Biochemist: What surface does this nanobody cover on its target, the N-terminal portion of an L-threonine dehydrogenase from Bacilli?

The target sequence is MHKVMVTGCLGQIGSELVTQLRAQNGVDSVIATDIRRPDHNETVESGPFEVLDVTDYDRMLKIATDYQVDTLIHLAALLSAVAEERP

The starting nanobody is QVQLVESGGGLVQPGGSLRLSCAASGSISDDYDAGWYRQAPGKQRELVAHIKSDDSTKYADSVKGRFTISRDNAKNTVYLQMNSLKPEDTAVYYCNEIALDSYNPRTGIGIYRFSWGQGTQVTVSS

Structural biologist: It covers a helix, a strand that pairs with the CDR3 backbone, and the stretch following that strand. All the structures and binding effects here are computed, and none is measured in a laboratory. Numbering runs sequentially along each chain, without an antibody scheme.

Biochemist: The binder's Leu100 rests against the target's Arg86. Would leucine 100 to methionine count as affinity-maturing?

Structural biologist: No, predicted affinity stays flat. Methionine only grazes the target's Leu78 and Val82, apparently offering no net gain. The starting design remains the parent sequence, which changes only when a candidate improves on it.

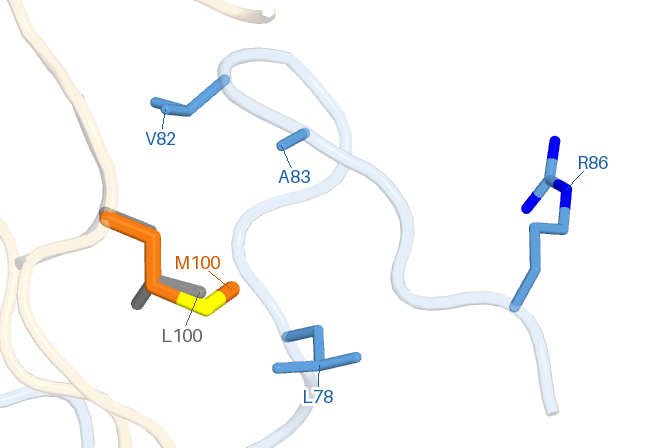
Leucine 100 to methionine, with the old side chain gray, the new one orange, and target residues Leu78, Val82, Ala83 and Arg86 blue. Each close-up shows one of several predicted models, with close polar atoms joined by dashes; some don't hold up in repeat predictions, and the text doesn't count them.

Biochemist: Tyr103 in CDR3 touches the target's Leu78. How's binding affected by tyrosine 103 to tryptophan?

Structural biologist: It isn't, really, in the prediction. Tryptophan meets the same leucine, so the larger ring seems to add little.

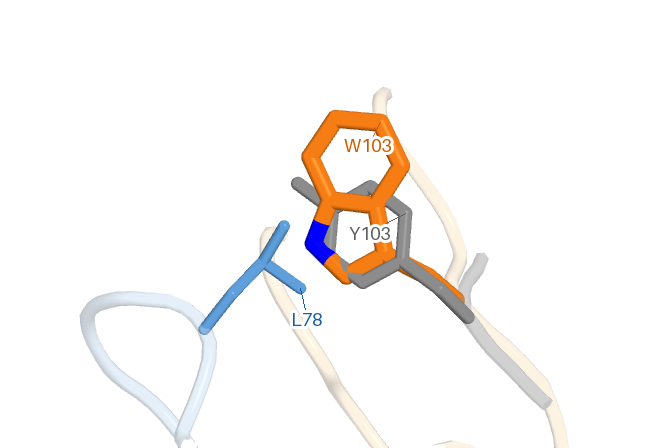
Tyrosine 103 to tryptophan, with target Leu78.

Biochemist: Does tyrosine 103 to isoleucine, beside that same leucine, leave binding intact?

Structural biologist: Yes, predicted binding is essentially untouched. Isoleucine has no stable contact and the pose moves, suggesting that the Leu78 contact is dispensable.

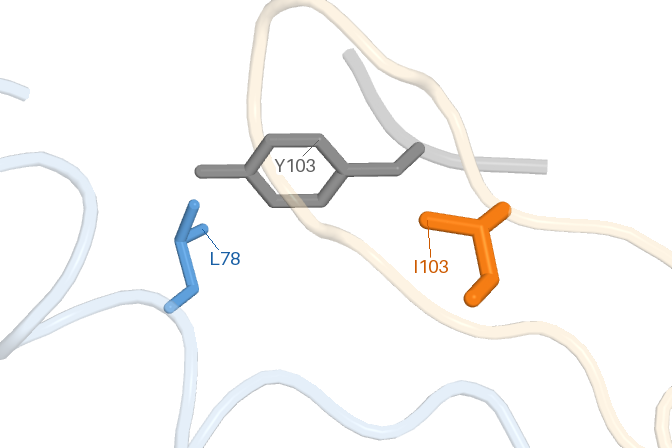
Tyrosine 103 to isoleucine, with target Leu78.

Biochemist: Lys52 in CDR2 lies against Tyr57 on the target's helix. Describe the change in predicted affinity from lysine 52 to arginine.

Structural biologist: Predicted affinity rises, and this candidate becomes the parent sequence. Arginine also meets Tyr57, and its flat, charged guanidinium group may suit the aromatic ring better. Elsewhere, the binder's Phe114 gains the target's Met60, while some other contacts drop away.

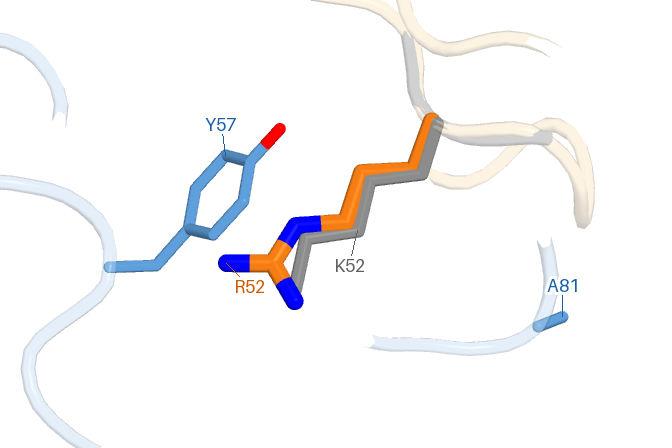
Lysine 52 to arginine, with target Tyr57 and Ala81.

Biochemist: The binder's Ser29 brushes target Arg86, its Tyr103 touches Leu78, and its Phe114 nestles among Met60, Ala64, Val69, Asp70 and Leu72. Would serine 29 to threonine, tyrosine 103 to lysine and phenylalanine 114 to threonine together mature affinity?

Structural biologist: No, they erode predicted affinity. The pose changes, Thr29 has no lasting contact, and Lys103 only skims the target. Thr114 keeps a backbone hydrogen bond to Asp70 and adds a bond to Val69's backbone, but loses the ring's hydrophobic contacts. That loss is a plausible cause, though no swap is isolated.

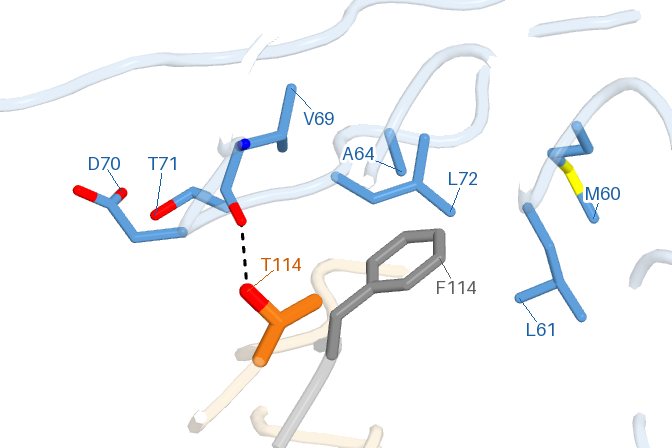
Phenylalanine 114 to threonine, with target residues including Met60, Ala64, Val69, Asp70 and Leu72.

Biochemist: The binder's Asp31 touches target Glu85. Its Gly110 and Tyr112 pair with the backbone of target His74 and Leu72, and the tyrosine also contacts His74, Leu79 and Val82. How's binding affected by aspartate 31 to valine, glycine 110 to aspartate and tyrosine 112 to threonine?

Structural biologist: Negatively, as modelled. The backbone pairing survives, but Thr112 reaches only Leu72, Val31 disengages, and Asp110 leans on His74. Lost aromatic packing or the relocated charge could be responsible.

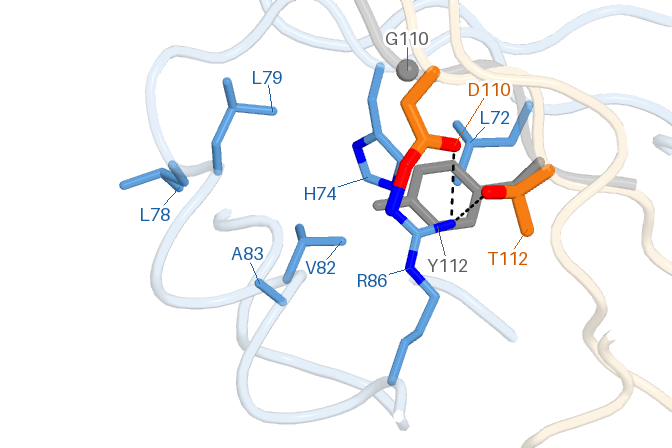
Tyrosine 112 to threonine and glycine 110 to aspartate, with target residues including Leu72, His74, Leu79 and Val82.

Biochemist: In the parent sequence, Asp54 has no stable partner, Gly110 pairs with target His74, and Arg113 grazes target Asp70. Do aspartate 54 to serine, glycine 110 to alanine and arginine 113 to leucine leave binding intact?

Structural biologist: Yes, and they improve predicted binding, so all three enter the parent sequence. Leu113 settles against the target's Thr71, Ala110 keeps the backbone bond, and Ser54 makes no consistent contact. Better packing along the strand or a less flexible loop might help, but no single swap can take the credit.

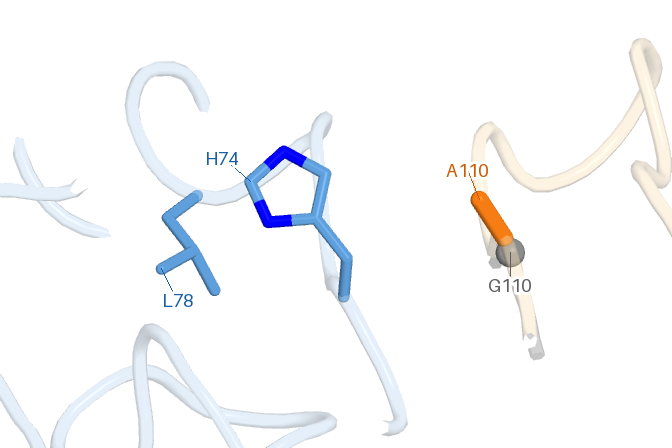
Glycine 110 to alanine, with target His74 and Leu78.

Biochemist: The binder's Arg52 sits against target Tyr57. What happens to predicted affinity with arginine 52 to serine?

Structural biologist: It falls sharply. Serine holds no target contact, probably because it is too short, and the binder's His50 loses touch with target Leu61.

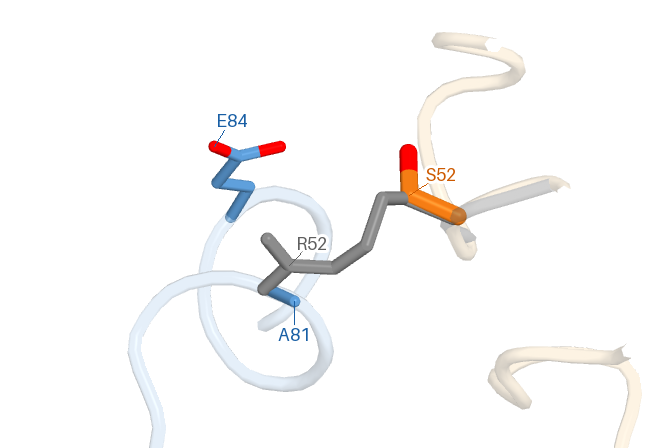
Arginine 52 to serine, with the old binder overlaid on the new pose and target Ala81 and Glu84 shown.

Biochemist: Would arginine 52 to asparagine, at the same Tyr57 contact, be affinity-maturing?

Structural biologist: No, it severely erodes predicted affinity. Asparagine also loses the contact, so a short polar group appears to be no substitute.

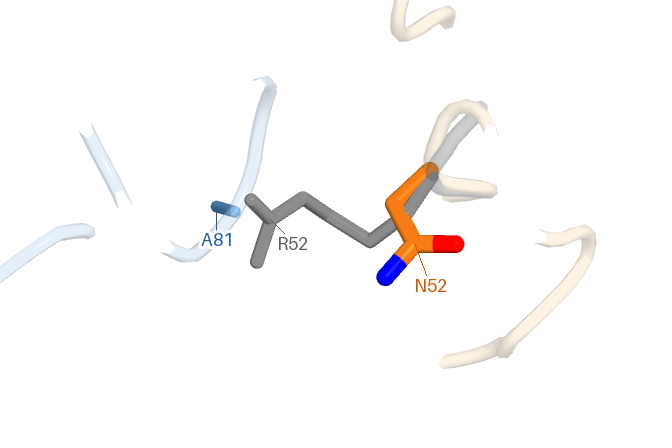
Arginine 52 to asparagine, with the old binder overlaid on the new pose and target Ala81 shown.

Biochemist: Asp33 in CDR1 hydrogen-bonds to the target's Tyr57. How's binding affected by aspartate 33 to lysine?

Structural biologist: Very negatively, by prediction. Lysine touches Tyr57 without the bond, the pose moves, and the binder's Arg52 comes off that ring. Lysine cannot accept a hydrogen bond from the tyrosine hydroxyl, and it may also repel Arg52.

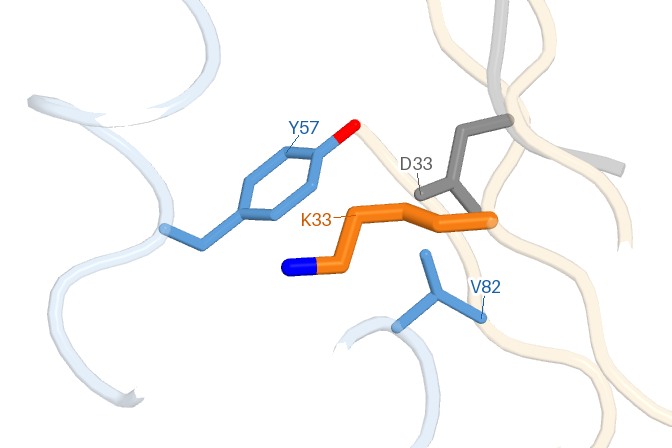
Aspartate 33 to lysine, with target Tyr57 and Val82.

Biochemist: Does the reversion of arginine 52 to lysine, against target Tyr57, leave binding intact?

Structural biologist: No, it impairs predicted binding, though less than serine or asparagine does. Lysine still reaches Tyr57, so length and positive charge seem to supply part of what arginine offers.

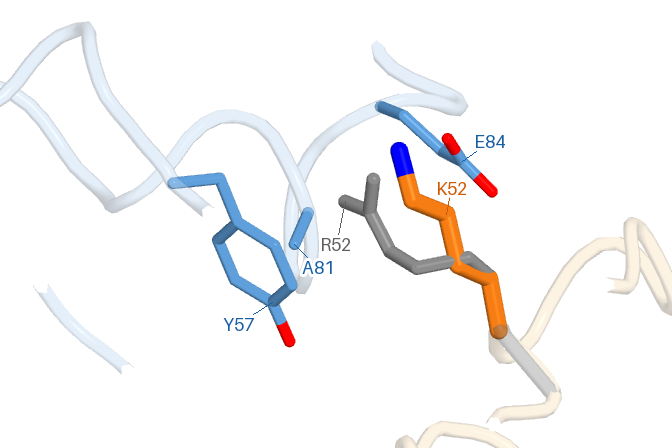
Arginine 52 to lysine, with the old binder overlaid on the new pose and target Tyr57, Ala81 and Glu84 shown.

Biochemist: Describe the effect of aspartate 33 to methionine, which replaces target Tyr57's hydrogen-bond partner.

Structural biologist: Predicted affinity falls. Methionine lies against Tyr57, but the binder repositions and loses contacts with the target's Met60, Leu61 and Thr65. Nonpolar contact apparently cannot replace the bond.

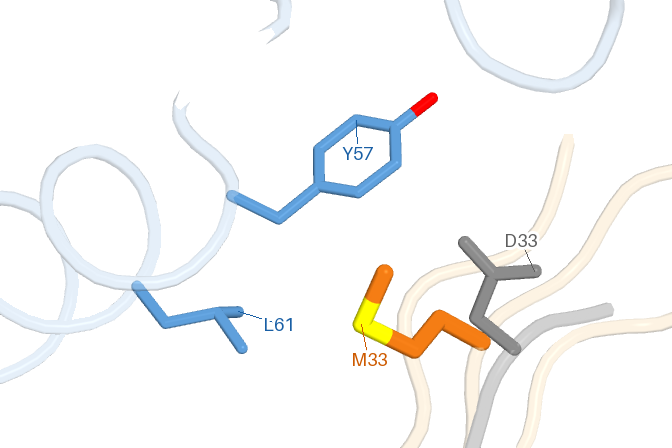
Aspartate 33 to methionine, with the old binder overlaid on the new pose and target Tyr57 and Leu61 shown.

Biochemist: Would arginine 52 to tyrosine, again facing target Tyr57, mature affinity?

Structural biologist: No, it erodes computed affinity badly. The new ring still touches Tyr57, so the contacts alone don't explain the drop. The missing positive charge may matter.

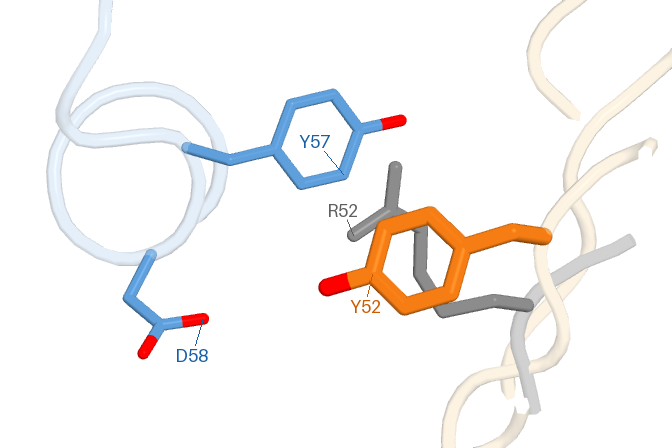
Arginine 52 to tyrosine, with target Tyr57 and Asp58.

Biochemist: Ser29 in CDR1 has no regular target partner in this parent sequence. How's binding affected by serine 29 to proline?

Structural biologist: Hardly at all, as predicted. Proline finds no partner either, which probably explains the tolerance, and the swap is not kept.

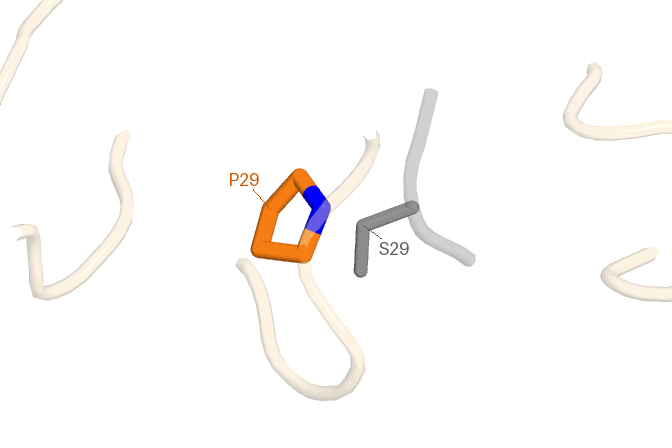
Serine 29 to proline, with no target residue near enough to draw.

Biochemist: His50 in CDR2 contacts the target's Tyr57 and Leu61. Does histidine 50 to tyrosine leave binding intact?

Structural biologist: Yes, and it improves modelled binding, so it joins the parent sequence. Tyrosine keeps both contacts and adds a hydrogen bond to the target's Asp58. Its longer reach probably brings the hydroxyl up to that carboxylate.

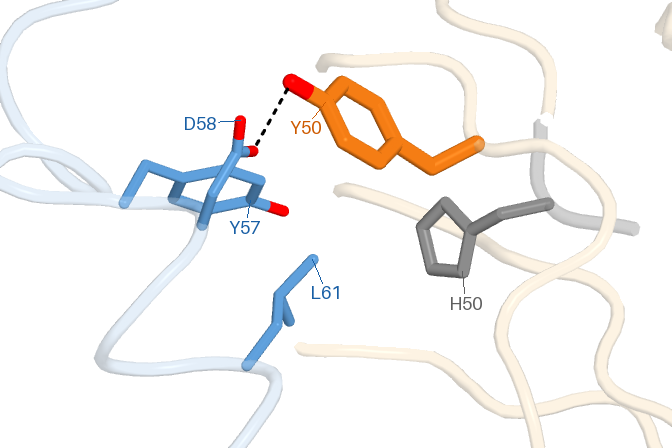
Histidine 50 to tyrosine, with target Tyr57, Asp58 and Leu61.

Biochemist: With Tyr50 present, the binder's Asp33 still bonds to target Tyr57. Describe the effect of aspartate 33 to lysine here.

Structural biologist: Predicted affinity falls steeply. Lysine touches the target's Tyr57 and Val82, but the hydrogen bond is gone. The binder also loses Tyr50's bond to Asp58 and Asp31's salt bridge to Arg86, suggesting that the charge reversal disturbs a wider polar network.

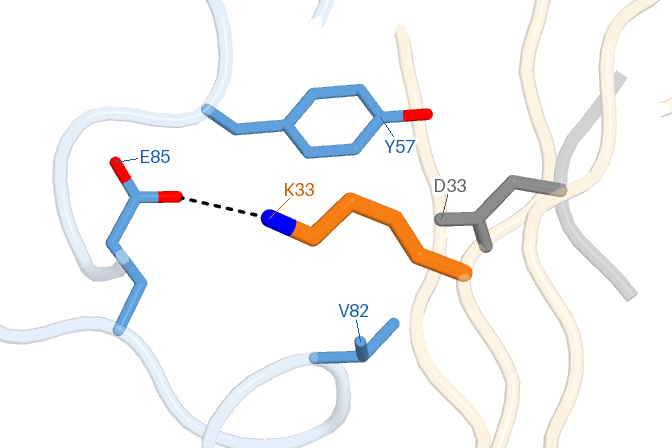
Aspartate 33 to lysine, with target Tyr57, Val82 and Glu85.

Biochemist: Which candidate comes out best overall?

Structural biologist: The one combining histidine 50 to tyrosine, lysine 52 to arginine, aspartate 54 to serine, glycine 110 to alanine and arginine 113 to leucine. Its predicted binding is far better than the starting design's, with moderate confidence in the modelled interface.

Its sequence is QVQLVESGGGLVQPGGSLRLSCAASGSISDDYDAGWYRQAPGKQRELVAYIRSSDSTKYADSVKGRFTISRDNAKNTVYLQMNSLKPEDTAVYYCNEIALDSYNPRTGIAIYLFSWGQGTQVTVSS

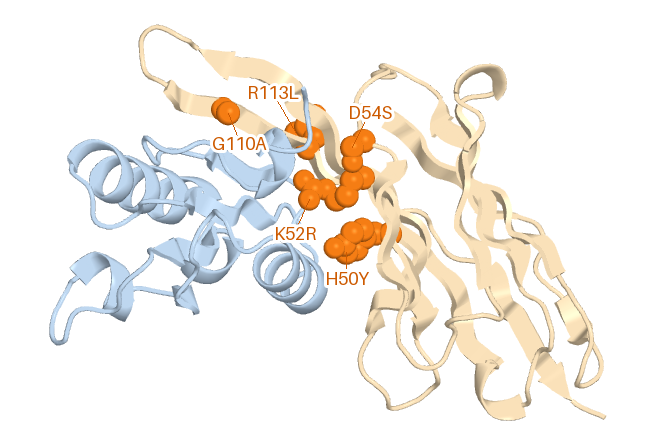
The whole final complex, with the target pale blue, the binder pale orange and side chains that differ from the start as orange spheres.

Biochemist: So what does this target want from a binder?

Structural biologist: Around the target's Tyr57, the predictions favor aspartate at binder position 33 for its hydrogen bond, tyrosine at 50 to reach Asp58, and arginine at 52. In the final model, that arginine also touches the target's Glu85 and bonds to the backbone of Ala81 and Val82.

Along the target's strand, they favor CDR3 backbone pairing with aromatic side chains at 112 and 114, plus alanine at 110 and leucine at 113, although that evidence comes only from combined swaps. Binder positions 29, 100 and 103 tolerate the single swaps tried. The predictions argue against replacing Arg52, putting lysine or methionine at 33, and combinations that shrink Tyr112 or Phe114.